Client: The target is a DUF4253 domain-containing protein from Pseudomonadota, with this sequence: MTPLDRITERVSRLGHPDKPGTPRPLLTVDEFFEGNVEVGSIGCNLDGAPGPGAFHNLFRTIAQRPDVEDIRVQITAFDCPEWPFSDTVYIMTSATPEEVATWFPKHLKPDETWTGFVDQPYEPYQVPRETRPVACWWD

My starting nanobody is: QVQLVESGGGLVQAGGSLRLSCAASGSIGRPRSSGWYRQAPGKQRELVAAIYGGSRIIYADSVKGRFTLSRDNAKNTVYLQMNSLKPEDTAVYYCNVVSREQYWGQGTQVTVSS

In silico complex, binder last:
């Protein structure tokens, strides 16, 4: 089963993200990035068109921080058969949004960071103790 | 409480055009996504068109080439230009905007007669 097949199966269980009210998947770093070669599947607004591999390496590094317990990639849309699109990553951390923004090199920096999930349906997820979700959003 | 207000719906002959508009009654913050959904009687609400971020626009296959989504950032208004309308486009059309919260409009009826 390919990584894309696994994501497709998960979307089928939750319902397609393009349908209203359907919970948005929250994939792990490896679930979203393994096998992902689609430039623009994340950070599509960024200069230099950084590929998903750059994000994968960055998030693996961030995940090793002692103040980071988990990282989840929101599936924002799945309209293209090649790979789903994400505009938001949640880092489960005790760090502030301002601190989290400093973890990104300039060419990968999100347009905004904030604390909390967007108030919309997500798949069930238990936020780790002593952390809060810090959203990283690319325009 | 902030509401999205749709306008531009109505009755039109097949082959005709309508332009839907959606504006917020107050401040909703920076939009993360904006779009239109529709619901025909007895059917589930479905995506018509959505824009994510600055430039990613998605259309349902059934409307591609006929409908055009646009956004006026200065007015915080999203538009749906509907051309070559067909009777199967008859539905209530709902505006959706996501910022830090998700907002829905009350809907506007589009009826396409043959």
């Amino acid at each position: 089963m390919t990584p894309l097949d696994r994501i497709t199966e998960r979307v089928s269980r939750l319902g397609h993200p393009d349908k209203p009210g359907t919970p948005r998947p929250l994939l792990t770093v490896d679930e979203f990035f393994e096998g992902n070669v689609e430039v623009g599947s994340i950070g599509c607004n960024l200069d230099g068109a950084p590929g998903p591999g750059a994000f994968h390496n960055l998030f693996r590094t961030i995940a090793q921080r002692p103040d980071v317990e988990d990282i989840r990639v929101q599936i924002t849309a799945f309209d293209c058969p090649e790979w789903p699109f994400s505009d938001t990553v949640y880092i489960m951390t005790s760090a502030t949004p301002e601190e989290v923004a400093t973890w990104f090199p300039k060419h990968l920096k999100p347009d905004e960071t904030w604390t909390g999930f967007v108030d919309q349906p997500y798949e069930p997820y238990q936020v780790p103790r002593e952390t809060r979700p810090v959203a990283c959003w690319w325009d | 409480q902030v509401q999205l207000v749709e306008s531009g719906g109505g009755l039109v002959q097949a082959g005709g055009s309508l332009r839907l508009s959606c504006a917020a009654s107050g401040s909703i913050g920076r939009p993360r996504s904006s779009g239109w959904y529709r619901q025909a009687p007895g059917k589930q609400r479905e995506l018509v068109a959505a824009i994510y971020g600055g430039s990613r626009i998605i259309y349902a296959d059934s409307v591609k080439g006929r409908f055009t989504l646009s956004r006026d950032n200065a007015k915080n208004t999203v538009y749906l230009q509907m051309n070559s309308l067909k009777p199967e486009d008859t539905a209530v059309y709902y505006c959706n905007v996501v910022s830090r919260e998700q907002y829905w409009g009350q809907g506007t009826q589009v009826t396409v007669s043959s």

How does it sit on the target?

Consultant: Every structure and binding outcome here is computed, not measured. Numbering runs sequentially along each chain, without an antibody scheme. In the binder's CDR1, Arg30 forms salt bridges with target Glu112 and Asp139 and lies against Trp137, while Arg32 pairs with Glu112 and rests on Trp114 and Trp137.

In CDR2, Tyr52 packs against target Thr76, Ala77 and Phe85, and the Gly54 backbone hydrogen-bonds to Asp139. Arg56 pairs with target Asp79 and leans on Phe85, and Ile58 touches Asp79.

In CDR3, Arg100 rests on target Trp114. Both it and Gln102 make backbone hydrogen bonds with target Asp119, which also lies near the binder's like-charged Glu101. From the framework, Tyr37, Arg45 and Trp104 meet target Pro20, and Leu47 meets Asp18.

Client: How does V98E alter the interaction?

Consultant: The predicted interaction is diminished. Val98 in CDR3 only grazes target Val118 and Gln120. Glutamate packs against Val118 and gains a salt bridge with target Arg24, though binder Tyr52 loses touch with Ala77. The contacts don't fully explain the decline; perhaps the new pair cannot repay the cost of taking a charge out of water. The start remains the running best.

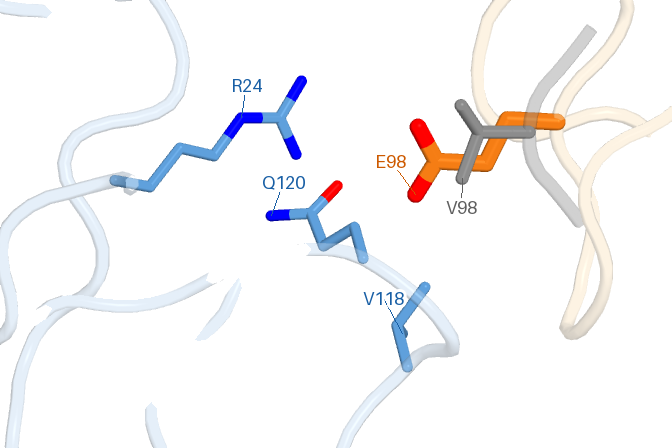
V98E near target Arg24, Val118 and Gln120, with the old side chain gray, the new one orange and target residues blue. Throughout, dashed lines are the polar contacts of just the one model drawn; the text counts only contacts that most of the models share.

Client: Does G53K/R56K compromise recognition of the target?

Consultant: Yes, severely, by prediction: no reliable binding arrangement emerges. Gly53 in CDR2 brushes target Asp139, and Arg56 holds Asp79 and Phe85. Lysine adds bulk at the first position and removes arginine's flat, multiply hydrogen-bonding head at the second. Either could be responsible.

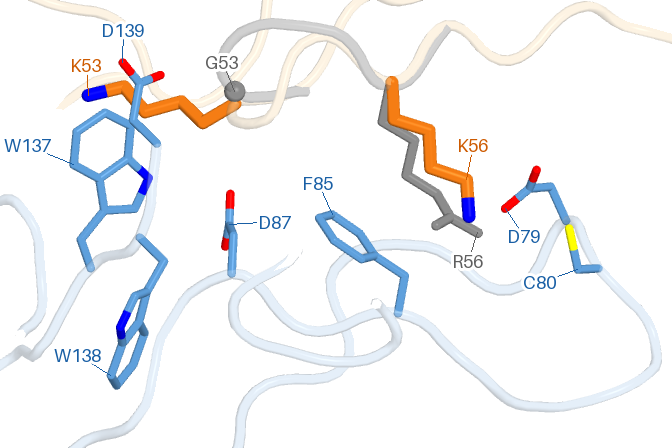
G53K/R56K overlaid on the earlier pose, near target Asp79, Phe85 and Asp139.

Client: Would ordering Y52E give me a better binder than I have now?

Consultant: No, the expectation is a far worse binder, with no dependable placement on the target. Tyr52 covers target Thr76, Ala77 and Phe85. Glutamate gives up the ring and brings negative charge to a largely acidic face, both plausible penalties.

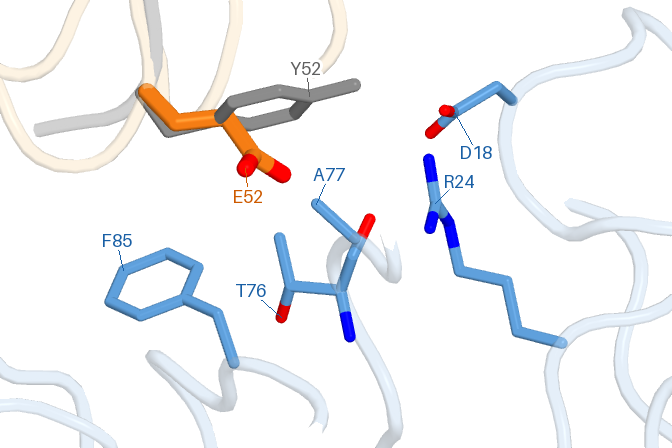
Y52E overlaid on the earlier pose, near target Thr76, Ala77 and Phe85.

Client: If V98A/Q102D were adopted, would it be worth keeping for binding purposes?

Consultant: No, predicted binding declines sharply, and the complex becomes uncertain. Alanine trims the lightly engaged Val98. Aspartate replaces Gln102, whose backbone bonds to target Asp119, so it may add repulsion there. This design cannot separate the two effects.

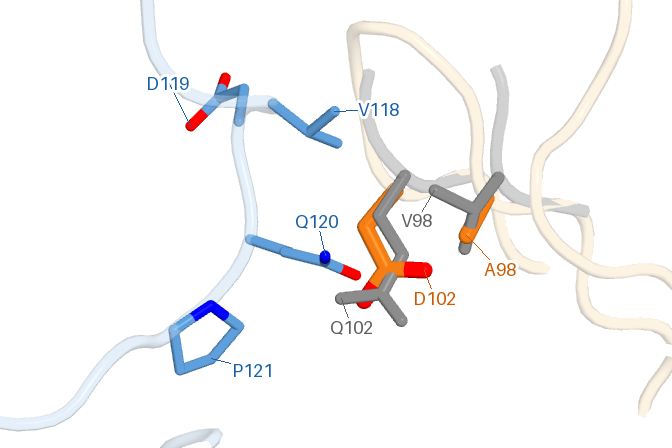
V98A/Q102D overlaid on the earlier pose, near target Val118, Asp119 and Gln120.

Client: Is the binder improved by G53K alone?

Consultant: It appears not; modelled binding worsens greatly, without a trustworthy pose. A positive charge beside target Asp139 sounds attractive, but the space glycine occupies may be too tight for lysine. This change suffices to explain the G53K/R56K result, leaving R56K's own effect unknown.

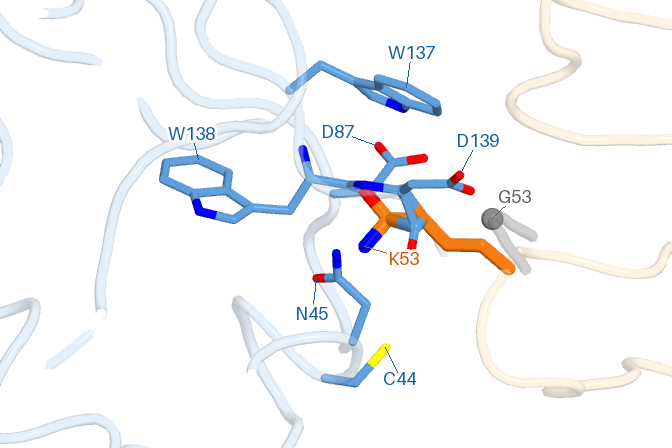
G53K near target Asp87, Trp137, Trp138 and Asp139.

Client: After Y52W/R100I, does the binder bind more or less avidly?

Consultant: Much less avidly, the prediction suggests, with no clear docking position. Tryptophan may be too large where Tyr52 meets target Thr76, Ala77 and Phe85. Isoleucine removes Arg100's charge and its long reach onto target Trp114. Neither change is isolated.

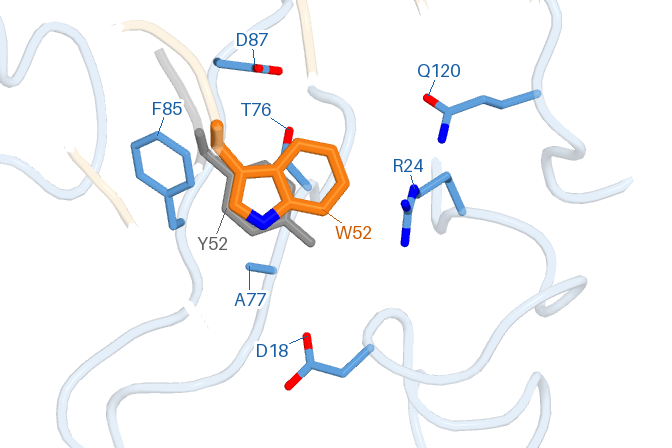
Y52W near target Thr76, Ala77 and Phe85.

Client: What does R32E/Y52V do to the interaction?

Consultant: It is greatly diminished in the model, which finds no convincing complex. Glutamate reverses the charge that pairs Arg32 with target Glu112, and valine probably cannot cover Phe85 and its neighbours as Tyr52 does. Both could contribute.

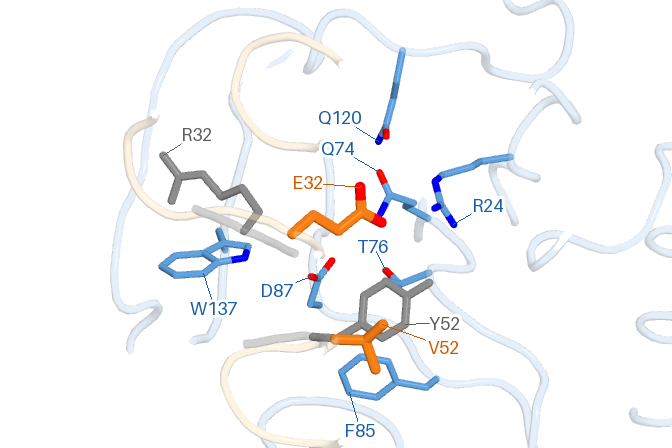
R32E/Y52V overlaid on the earlier pose, near target Thr76, Phe85 and Trp137.

Client: Does G53S/Q102N compromise recognition?

Consultant: No, predicted recognition improves, and this becomes the running best. Where glycine hardly reached the target, Ser53 packs against Asp139 and hydrogen-bonds to the Trp138 backbone. Binder Gly54 now bonds to Asp139 backbone to backbone, while Tyr52 slips off Ala77. Asn102 loses glutamine's backbone bond and only skims target Asp119 and Gln120. Serine's small polar side chain is an appealing explanation, but the changes come together, so neither can take sole credit.

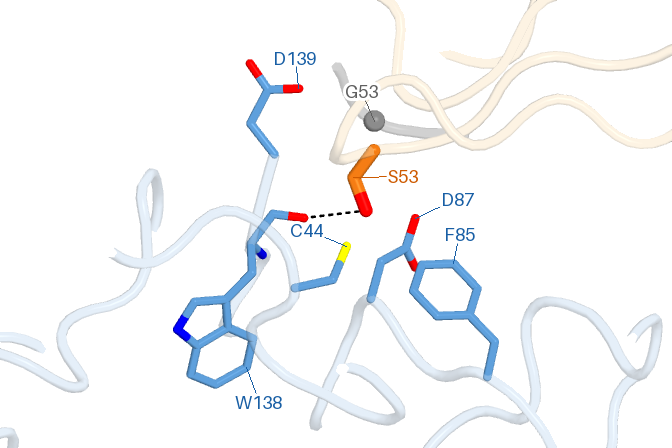
G53S near target Asp87, Trp138 and Asp139.

Client: With those carried forward, would ordering Y52S/I58K get me a better binder?

Consultant: No, a much worse one is predicted, and its placement is unresolved. Serine removes the ring that Tyr52 lays against target Thr76 and Phe85, while lysine replaces Ile58's nonpolar contact with Asp79 with a charged side chain. This pair alone cannot show which matters.

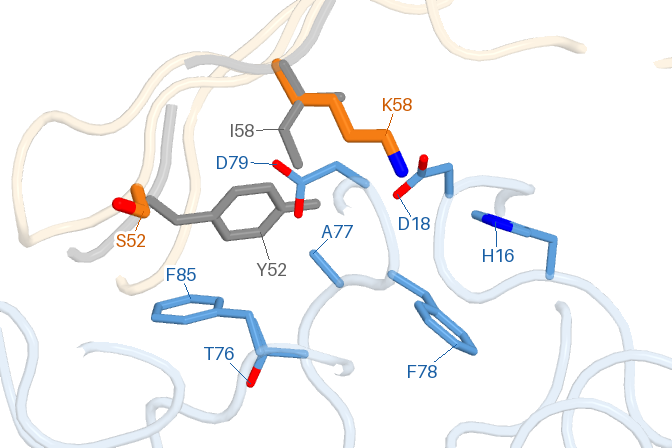
Y52S/I58K overlaid on the earlier pose, near target Thr76, Asp79 and Phe85.

Client: Would Y52Q/S53T be worth keeping, if adopted?

Consultant: No, computed binding falls steeply, leaving no credible pose. Glutamine lacks Tyr52's aromatic surface. Threonine keeps a hydroxyl, but its extra methyl might crowd the spot where Ser53 meets target Trp138 and Asp139. Their shares are unknown.

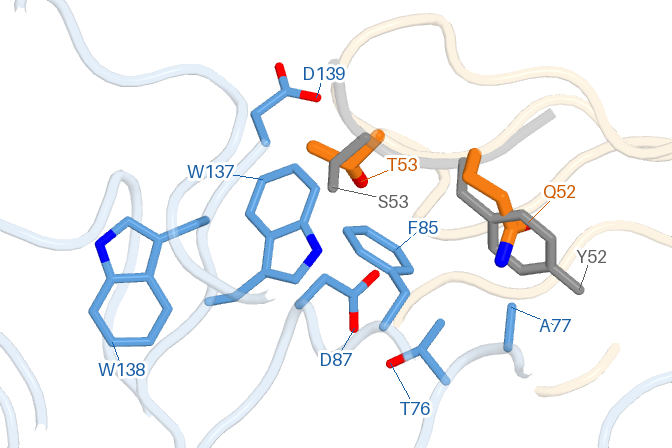
Y52Q/S53T overlaid on the earlier pose, near target Phe85, Trp138 and Asp139.

Client: Is the running best improved by R30Y/S53R?

Consultant: It appears not; predicted binding is far worse and the arrangement unreliable. Tyrosine cannot reproduce Arg30's salt bridges with target Glu112 and Asp139. Arginine at 53 may face the same shortage of room inferred for lysine. Either could suffice.

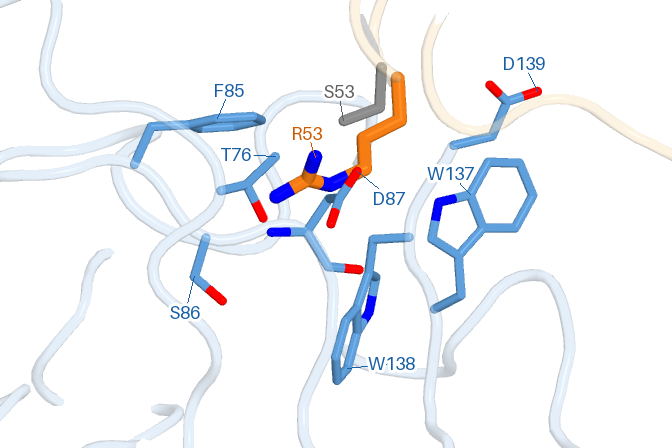
S53R overlaid on the earlier pose, near target Asp87, Trp138 and Asp139.

Client: After N102A, is binding more or less avid?

Consultant: Less avid, going by the model. Asn102 lightly touches target Asp119 and Gln120, and alanine keeps only the faint contact with Asp119. So small a difference doesn't really explain the drop. Asn102 stays.

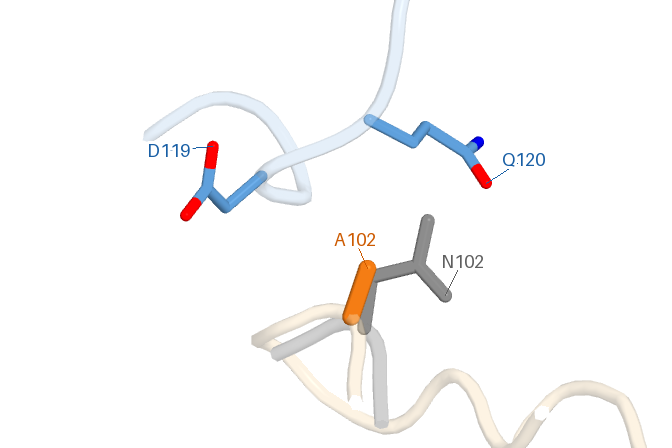
N102A near target Asp119 and Gln120.

Client: How does S53E alter the interaction?

Consultant: The predicted interaction is drastically diminished, with no settled pose. Glutamate replaces the serine bonded to the target's Trp138 backbone and would sit near Asp87 and Asp139. Repulsion is plausible, but lysine also fares badly here, so limited space better accounts for both.

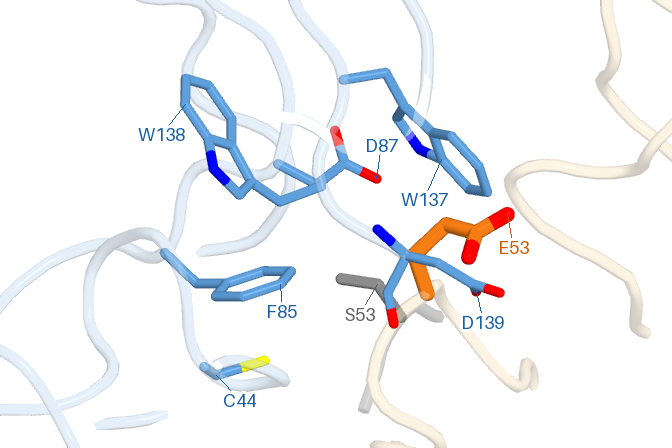
S53E overlaid on the earlier pose, near target Asp87, Trp138 and Asp139.

Client: Does R56H/I58S compromise recognition?

Consultant: No, predicted recognition is essentially unaffected. His56 trades arginine's salt bridge with target Asp79 for a hydrogen bond and still packs against Phe85. Ser58 gives up isoleucine's contact with Asp79 but hydrogen-bonds to target Asp18, and binder Tyr52 regains Ala77. Gains and losses may cancel. The running best keeps Arg56 and Ile58.

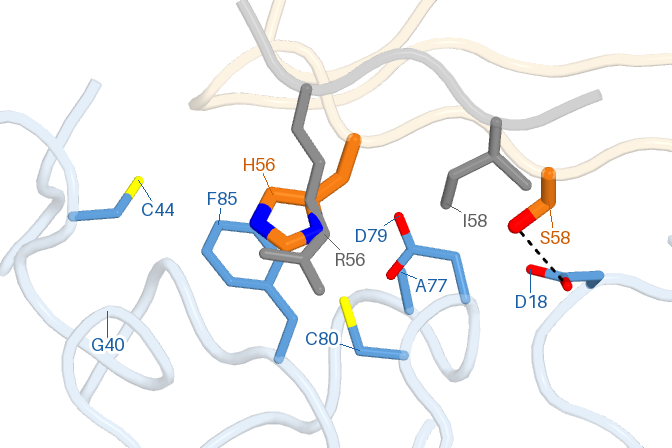
R56H/I58S near target Asp18, Asp79 and Phe85.

Client: Would I get a better binder by ordering R30Y/R32T?

Consultant: No, a far worse binder is expected, with no position on the target that can be trusted. Both CDR1 arginines go, and neither replacement can form their salt bridges with target Glu112 or Asp139. Their packing over the target's tryptophans is probably disturbed too.

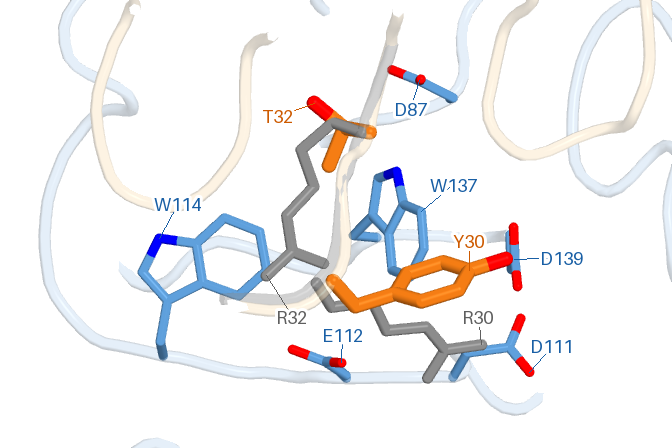
R30Y/R32T overlaid on the earlier pose, near target Glu112, Trp114, Trp137 and Asp139.

Client: If I58K alone were adopted, would it be worth keeping?

Consultant: Yes, predicted binding improves, making this the running best. Isoleucine only packed against target Asp79. Lysine lies along Asp18, Phe78 and Asp79, forming a salt bridge with Asp18 and a hydrogen bond to the Phe78 backbone. Binder Arg56 also gains a bond to the target's Gly40 backbone, and Tyr52 recovers Ala77. A flexible chain with a positive tip seems well matched to this acidic patch. It also points to losing Tyr52 as the problem in Y52S/I58K.

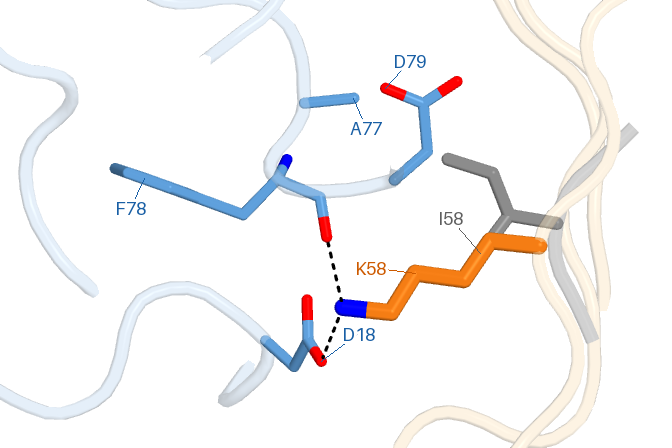
I58K near target Asp18, Phe78 and Asp79.

Client: Is that binder improved by R30A/K58R?

Consultant: It appears not; modelled binding worsens. Ala30 loses both salt bridges and the packing on target Trp137, scarcely reaching Glu112. Arg58 keeps the Asp18 salt bridge but loses Phe78 and Asp79, and binder Arg56 releases Gly40. Both sites shed contacts, so the cost cannot be assigned to one.

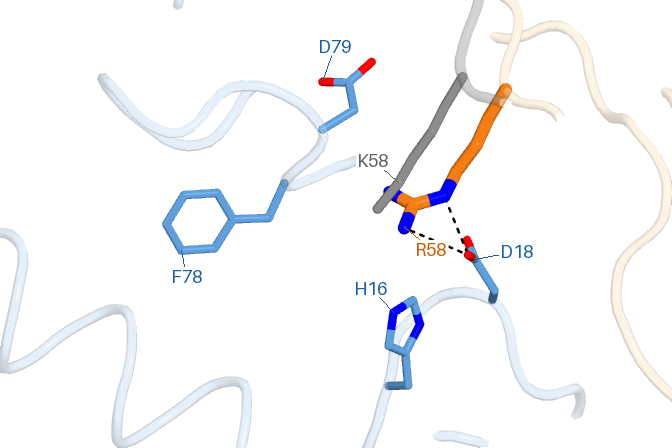
K58R near target Asp18, Phe78 and Asp79.

Client: After R30T/R56K, does it bind more or less avidly?

Consultant: Far less avidly, it seems from the prediction, and the pose is in doubt. Threonine cannot supply Arg30's charge to target Glu112 and Asp139. Lysine stays positive but may not span target Gly40, Asp79 and Phe85 as Arg56 does. The design with Ala30 keeps a pose, so losing Arg30's charge may not be the whole story.

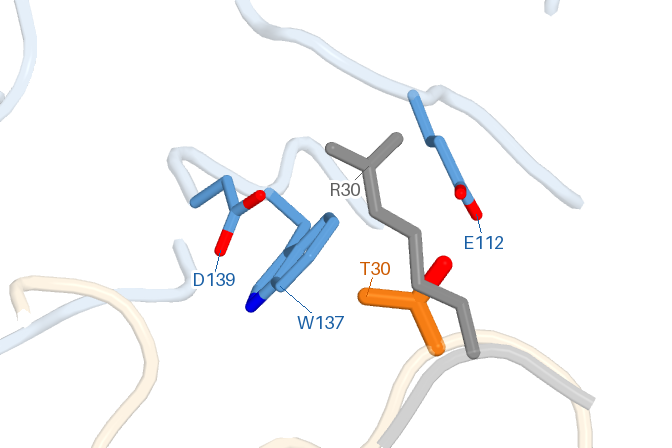
R30T overlaid on the earlier pose, near target Glu112, Trp137 and Asp139.

Client: Which design comes out best overall?

Consultant: The one carrying G53S/I58K/Q102N, predicted to bind far better than the start, with a confidently modelled interface. Its sequence is: QVQLVESGGGLVQAGGSLRLSCAASGSIGRPRSSGWYRQAPGKQRELVAAIYSGSRIKYADSVKGRFTLSRDNAKNTVYLQMNSLKPEDTAVYYCNVVSRENYWGQGTQVTVSS

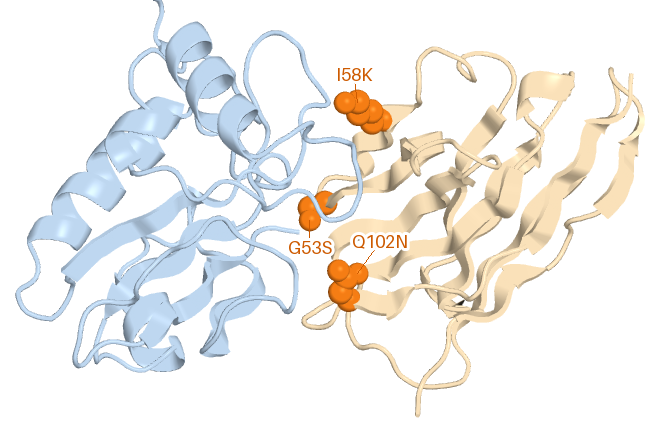
The final complex, with the target pale blue, the binder pale orange and side chains differing from the start as orange spheres.

Client: What does this target want from a binder?

Consultant: The predictions favor positive side chains that reach its acidic residues while lying against its aromatic ones. In the final design, binder Arg30, Arg32 and Arg100 all pair with target Glu112 and pack over Trp114 or Trp137. Arg56 engages target Asp79 and Phe85, although histidine is tolerated alongside Ser58. Lys58, the one improvement isolated to a single change, links target Asp18 and Phe78.

Position 53 appears to need something small. In the final model, its serine hydrogen-bonds to target Asp87 and Trp137. Tyrosine is favored at 52: its final packing is limited to target Ala77, yet every design replacing it fares far worse, though mostly with a second change. Asparagine outperforms alanine at 102. Backbone bonds from Gly54 to target Asp139 and from Arg100 to Asp119, plus framework packing around target Pro20 and Asp18, complete the interface.

The predictions argue against long side chains at 53, stripping out the CDR1 arginines, and adding acidic residues to this face, even where, as at 98, a new salt bridge forms.